Side-chain swaps in a nanobody modelled against a bacterial RNA helicase

The starting design is a 117-residue nanobody (VHH) that sits against a mostly helical surface of an RNA helicase from Pseudomonadota. The target sequence may represent a single domain of that protein.

Target: MSKDELTAQNIALWMHEQLEKDTCLYQDDVVDYLVKSGEESLLIENSEGNQVLGRPILDAFKKLTPDNVVWVRSGFYWRFRVAEDEPGRDARG

Starting design: QLQLVESGGGLVQAGGSLRLSCTASGSGYTMGWFRQGPGKEREFVAVIFRRSGSTYYVDSVKGRFTISRDNAKNTLYLQMNSLKSEDTAVYYCAAFDITKDSFKTYWGKGTRVTVSS

The predicted pose of the binder on its target:
């Protein structure tokens, strides 16, 4: 694994641990944590100029949570799947 | 620094089984196994999370390999069943420091597994 891939893996493991602890995980909270920790190398700017997680982090996190974690687009967070969720990794809220 | 020592590798016939062990000099880490086959990059095999004990595997080993740990002995295991020639690799134990103060990985020296047809 490259240095960037290993860094992304470590961040994704931390994200998974936070999600298990808190049952939800906001992307903004992960970005804030990485900025405070001085680990900004895999952050990018979105079209509005805001810092967001880069693809290597998102890909690593997806591999660690294949079926039981969903991205909630309306609230910009991850949570565990519930019976009411549609199939797939995205949920409306 | 954290020390990791793997053991249990060897030569085994296809379809056979091996159990790898990794003894750690400390506790409190999410731990996993990686492997590096001839001419290939090191790849993820399995992880067990420090708090929950949740496990994740690369697709190619699901149903054949089982990661587990004995916290009293600071020992990580990989039970490898139904071994195939493509499982031939040096297997590395890894410990992940995923606290907010560090994103560091500790590696063992590896143990060699050879699966013959």
């Amino acid at each position: 694994m490259s240095k960037d891939e290993l860094t992304a893996q470590n961040i994704a493991l931390w994200m998974h641990e936070q999600l298990e602890k808190d049952t939800c995980l906001y992307q903004d909270d992960v970005v804030d944590y990485l900025v405070k920790s001085g680990e900004e190398s895999l952050l990018i700017e979105n079209s509005e100029g805001n810092q967001v997680l880069g693809r290597p982090i998102l890909d690593a996190f997806k591999k660690l949570t294949p079926d039981n974690v969903v991205w909630v687009r309306s609230g910009f967070y991850w949570r565990f799947r519930v019976a009411e969720d549609e199939p797939g990794r995205d949920a409306r809220g | 620094q954290l020390q990791l020592v793997e053991s249990g590798g060897g030569l085994v016939q296809a379809g056979g089984s091996l159990r790898l062990s990794c003894t750690a000099s400390g506790s409190g880490y999410t731990m996993g196994w990686f492997r590096q086959g001839p001419g290939k990059e090191r790849e993820f095999v399995a992880v067990i999370f420090r708090r929950s004990g949740s496990t994740y595997y690369v697709d190619s080993v699901k149903g054949r390999f089982t990661i587990s740990r004995d916290n009293a002995k600071n020992t990580l295991y990989l039970q490898m069943n139904s071994l195939k020639s493509e499982d031939t690799a040096v297997y590395y134990c890894a410990a992940f420091d995923i606290t907010k103060d560090s994103f560091k990985t500790y590696w063992g020296k590896g143990t060699r597994v050879t699966v013959s047809s």

Residues are numbered sequentially along each chain, without an antibody numbering scheme. Every structure and every effect on binding described here comes from computation, and none from experiment.

At the centre of the interface, binder F49, F96 and I98 gather around target L13, while binder F103 lies against target N10, I11, W14, Y33 and L34. Binder R50 forms a salt bridge with target E17, and binder R51 rests on the same glutamate. Binder S52 and S54 hydrogen-bond to target E20, and binder Y56 covers target H16, L64 and P66. Each step makes one swap in the parent sequence, meaning the best design found up to that point.

Step 1. According to the structural model, D101Y increases binding to the target. The binder's aspartate only grazes target Y33, whereas the tyrosine lies against target Y33, K36 and S37 and makes a backbone hydrogen bond to Y33. The broader contact of an aromatic ring probably outweighs the losses nearby, where binder I98 leaves target E17 and binder K100 loosens its hold on target Y33 and S37. The swap is carried forward.

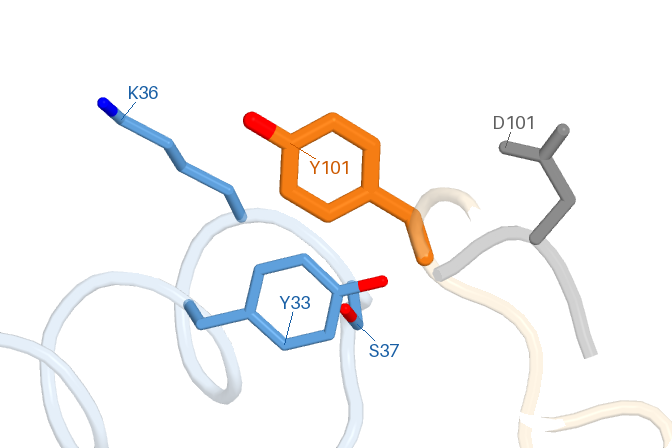
D101Y, with the old side chain in gray, the new one in orange, and target Y33, K36 and S37 in blue. Dashes in these pictures mark polar contacts in a single prediction; a bond that most other predictions lack is treated as absent in the text.

Step 2. The T105Q variant is predicted to be a better binder than the parent sequence. Threonine hydrogen-bonds to target N10 and glutamine only brushes it, so the local contacts do not explain the gain. It may arise elsewhere: binder E41 moves away from the like charge of target E5 and settles on target M1 and S2, and binder T30 gains a hydrogen bond to target E17, although binder S54 and Y101 each lose one. Q105 is kept.

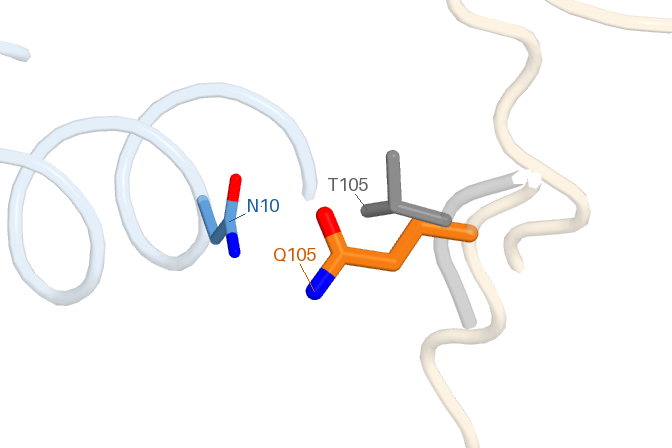
T105Q beside target N10, with the old binder laid onto the new pose.

Step 3. K100R, an exchange of one basic residue for another in the binder, strengthens modelled binding. Lysine makes glancing contact with target W14, Q18 and Y33. Arginine does the same and also just reaches target D29. Its longer side chain may bring positive charge closer to that carboxylate, though such light contact only suggests this. R100 joins the parent sequence.

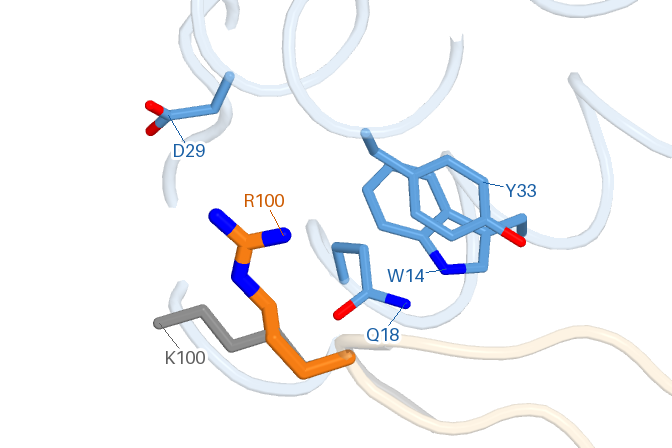
K100R with target W14, Q18, D29 and Y33.

Step 4. After Y29N, binding to the target is expected to improve. Neither residue at binder position 29 has a stable contact with the target. The differences appear in the nanobody framework, where binder E41 gains a hydrogen bond to the backbone of target S2, and binder R42 pairs backbone to backbone with target M1. Any link to the swap is presumably indirect. N29 is retained alongside Y101, Q105 and R100.

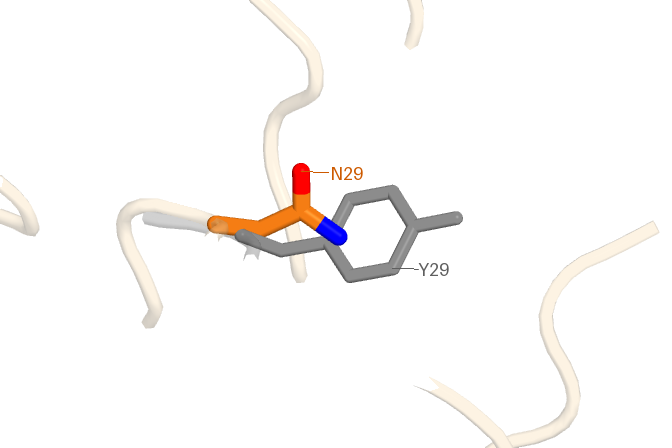
Y29N, with no target residue near enough to be drawn.

Step 5. In the model, G28A decreases binding to the target. Binder position 28 has no lasting target contact before or after the swap. Even so, binder R50 loses its salt bridge to target E17, binder R51 stops resting on that residue, and binder R42 loses its bond to target M1. Glycine permits backbone shapes that alanine disfavors, so the added methyl group may disturb the neighbouring loops. G28 stays.

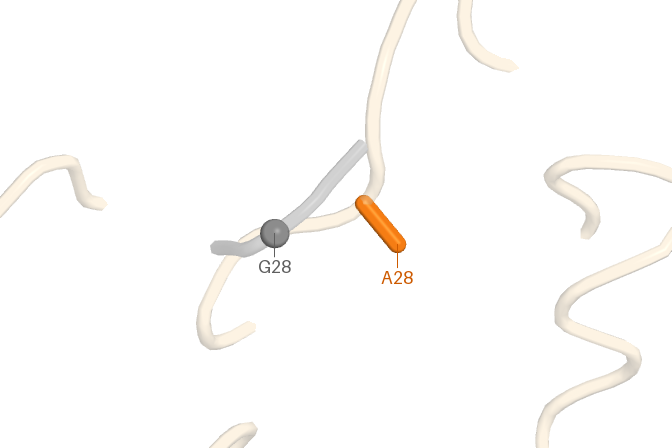
G28A, with no target residue within drawing range.

Step 6. The T30I variant is computed to be a far worse binder than the parent sequence. In the current parent, threonine has no steady partner on the target, and isoleucine only skims target L13 and E17. Binder N29 gains a hydrogen bond to target E17, but binder E41 and R42 lose theirs to the target's N-terminus, and E41 again approaches the negative charge of target E5. The larger, nonpolar side chain seems to unsettle the fit while burying little itself. The swap is dropped.

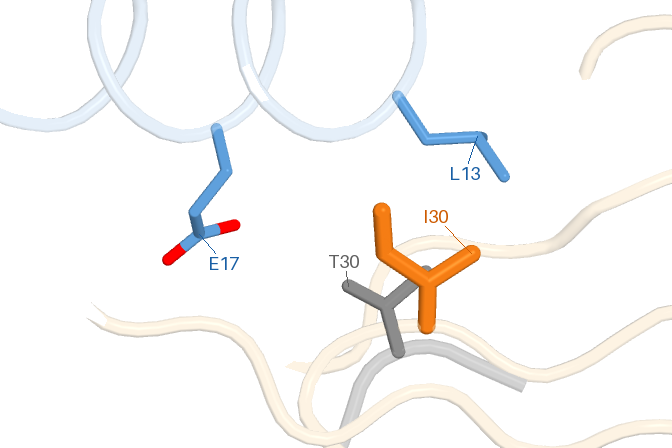
T30I with target L13 and E17.

Step 7. S102I, in the binder's third hypervariable loop, weakens predicted binding. Serine lightly touches target W14 and Y33, while isoleucine keeps only the touch on W14. Binder R51 also loses its packing and salt bridge with target E17, and new contacts to that glutamate from binder T30 and F49 apparently do not compensate. A small polar residue seems to suit this position better, and S102 remains.

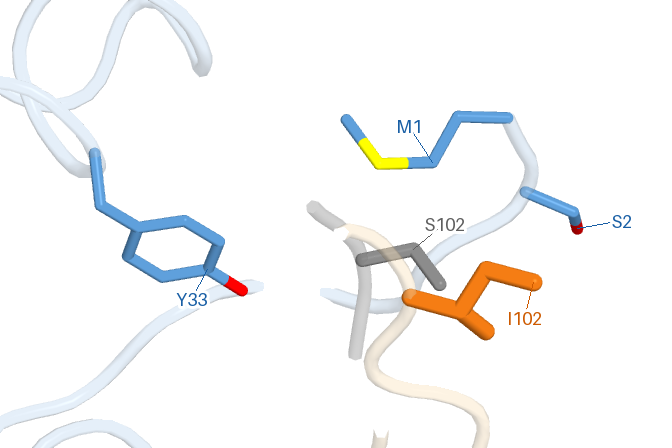
S102I with target M1, S2 and Y33.

Step 8. After I98V, computed binding is greatly reduced. Isoleucine spans target L13, W14 and E17, whereas valine, one carbon smaller, no longer reaches L13. Binder R51 also lifts off target E17 and E20, and binder T99 loses its backbone hydrogen bond to target Q18. The likely lesson is that even a conservative swap is costly when it underfills the hydrophobic centre of an interface. The parent sequence keeps I98.

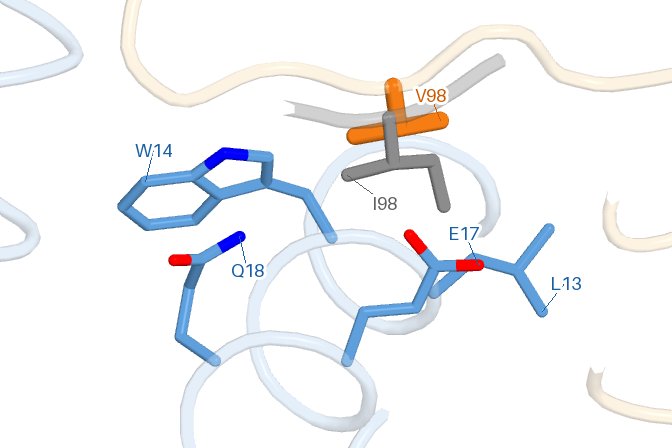
I98V with target L13, W14, E17 and Q18.

Step 9. According to the structural model, T99L sharply decreases binding. Binder T99 makes backbone hydrogen bonds to target W14 and Q18, but the leucine variant cannot be placed reliably on the target. Leucine has the same backbone groups, so the small, branched threonine side chain may help hold the loop in shape, although there are no new contacts against which to check this. The swap is discarded.

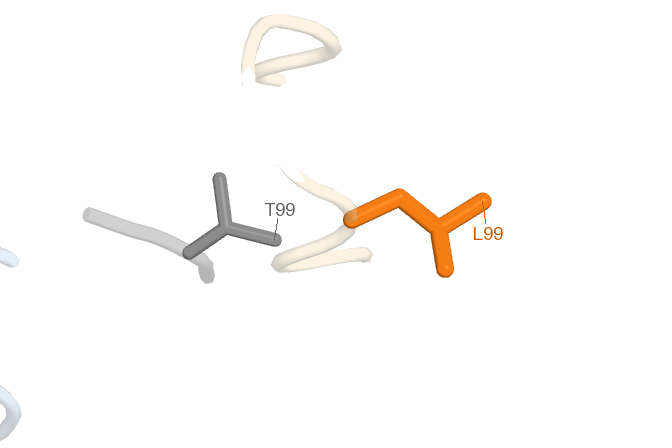
T99L laid onto the earlier design's pose, with no target residue close enough to be drawn.

Step 10. The R100Q variant is predicted to be a much poorer binder than the parent sequence. Arginine has only light contacts with target W14, Q18, D29 and Y33, yet with glutamine no trustworthy complex emerges. Since both lysine and arginine are accommodated here, loss of the positive charge is a plausible cause. R100 is retained.

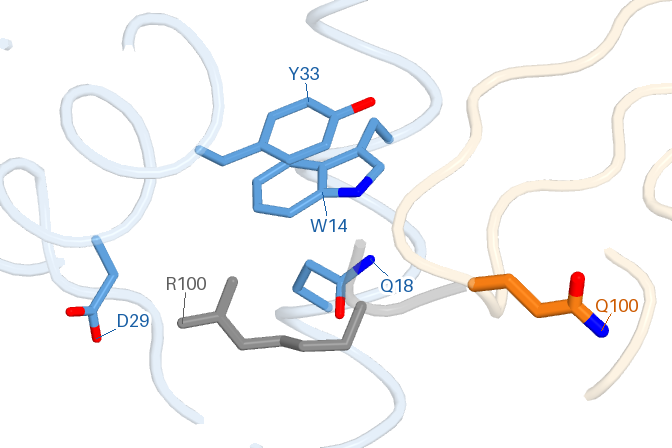
R100Q laid onto the earlier design's pose, with target W14, Q18, D29 and Y33.

Step 11. F49H, at the centre of the binder's contact surface, greatly weakens modelled binding. Phenylalanine nestles against target L13, H16 and L64. Histidine contacts target L13 and E17 instead, and the pose shifts. Binder F44 and F96 find new packing, but the salt bridge from binder R50 to target E17 breaks. The smaller, more polar ring is probably a poor match for a patch lined by leucines. F49 stays.

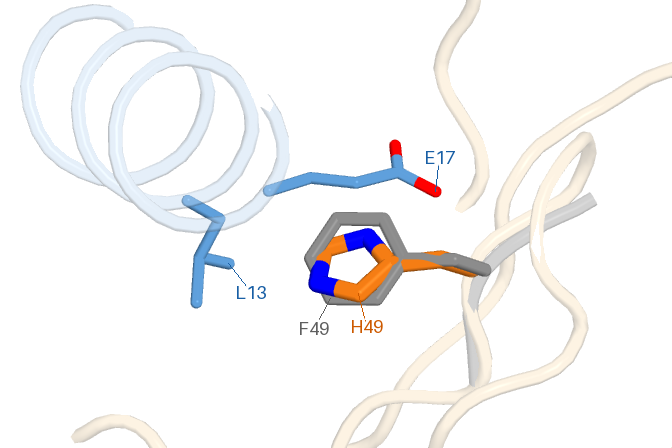
F49H with target L13 and E17, the old binder laid onto the new pose.

Step 12. After I98Y, binding is expected to fall steeply. Tyrosine keeps isoleucine's packing on target L13 and W14, gives up target E17, and adds hydrogen bonds involving target N10, W14 and Y33. Meanwhile binder R51 loses its salt bridge to target E17, and binder E41 comes close to target E5. New hydrogen bonds thus need not improve a design. Together with the valine result, this suggests a site closely matched to the size and shape of isoleucine, which is kept.

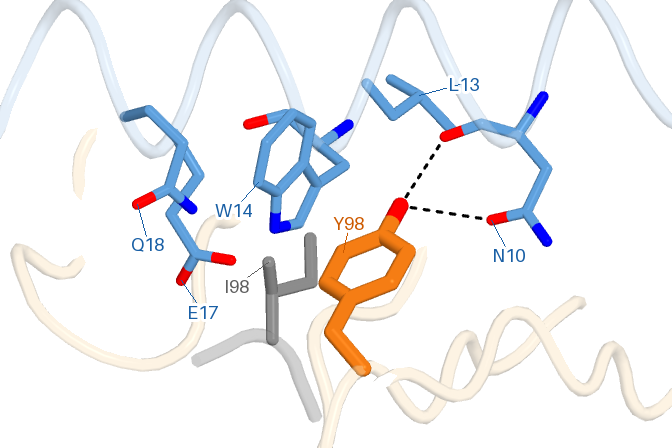
I98Y with target N10, L13, W14, E17 and Q18.

Step 13. In the model, Q105I decreases binding by a wide margin. Both side chains merely graze target N10, so that contact explains little. Further away, binder I98 loses target L13, binder R51 no longer rests on target E17, and binder E41 loses its bond to target S2. This position may prefer a flexible polar residue, as glutamine outperforms both threonine and isoleucine, which branch near the backbone. Q105 remains.

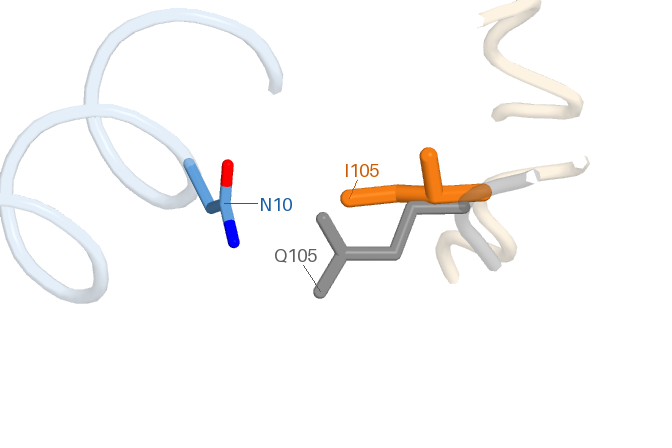
Q105I beside target N10.

Step 14. The R51F variant is computed to bind far less well than the parent sequence. Arginine lies along target E17, E20 and K21 and forms a salt bridge with E17. With phenylalanine, the model finds no dependable arrangement of the two proteins. A neutral ring cannot pair with the glutamates on this helix, which probably contributes to the loss. The swap is not carried forward.

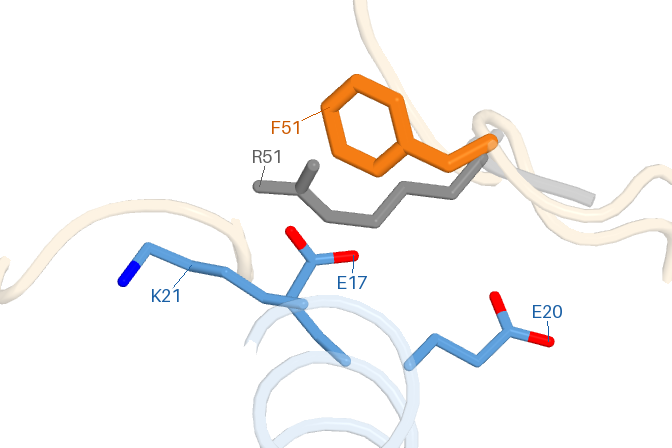
R51F laid onto the earlier design's pose, with target E17, E20 and K21.

Step 15. R100F, which places an aromatic ring in the binder's third loop, severely weakens predicted binding. Arginine skirts target W14, Q18, D29 and Y33, whereas the variant's position on the target is too uncertain to assign contacts. Neither a neutral amide nor a hydrophobic ring substitutes for arginine, which supports the inference that charge matters here. The parent sequence is unchanged.

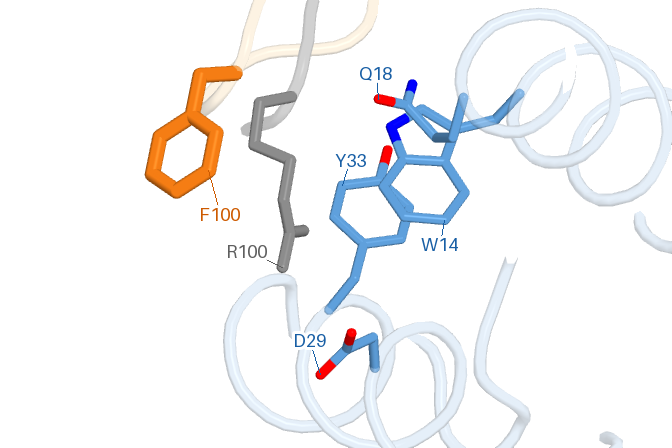
R100F laid onto the earlier design's pose, with target W14, Q18, D29 and Y33.

Step 16. After R51Y, modelled binding is reduced. Tyrosine retains arginine's contact with target K21 but lacks the salt bridge and the packing on target E17 and E20. Binder T99 also loses its bond to target Q18. The hydroxyl may make tyrosine more tolerable than phenylalanine on this polar surface, but neither ring supplies a positive charge. R51 is kept.

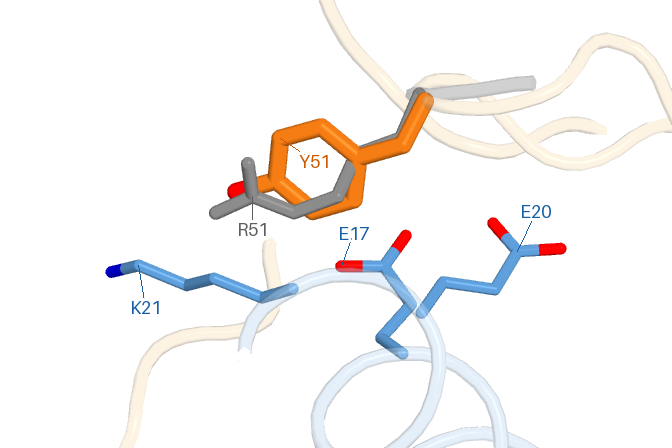
R51Y with target E17, E20 and K21.

The best design overall is the one reached at step 4, Y29N/K100R/D101Y/T105Q. It is predicted to bind far better than the starting design, and its interface is modelled with confidence.

Final design: QLQLVESGGGLVQAGGSLRLSCTASGSGNTMGWFRQGPGKEREFVAVIFRRSGSTYYVDSVKGRFTISRDNAKNTLYLQMNSLKSEDTAVYYCAAFDITRYSFKQYWGKGTRVTVSS

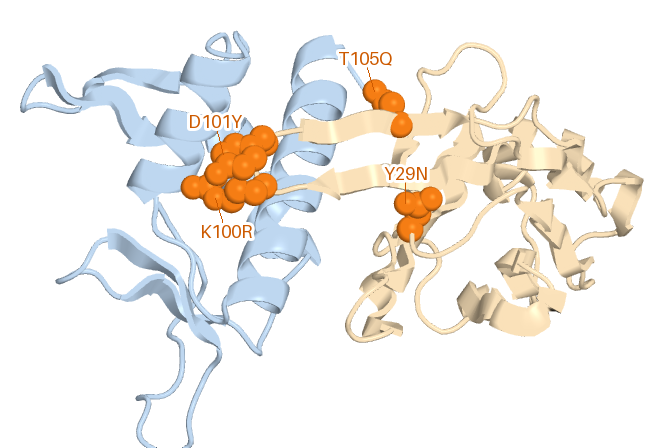
The whole final complex, with the target in pale blue, the binder in pale orange, and the side chains that differ from the start as orange spheres.

Against this target, the predictions favor a closely fitted hydrophobic centre with charged and polar residues around it. Binder F49, F96, I98 and F103 enclose target L13, and binder Y56 extends the contact over target H16, L64 and P66. Of these binder positions only 49 and 98 are varied, and they favor phenylalanine and isoleucine respectively. The target's acidic residues appear to call for positive partners, with binder R50 and R51 at target E17 and binder R100 near target D29. In the binder's third loop, the models also prefer threonine at 99, tyrosine at 101 against target Y33, serine at 102 and glutamine at 105.

The same predictions argue against shrinking or enlarging binder residue 98, making the ring at 49 more polar, removing the charge at 51 or 100, and putting bulky aliphatic side chains at 30, 99, 102 or 105. They also favor glycine at binder position 28 and asparagine at 29, even though neither keeps a steady contact with the target.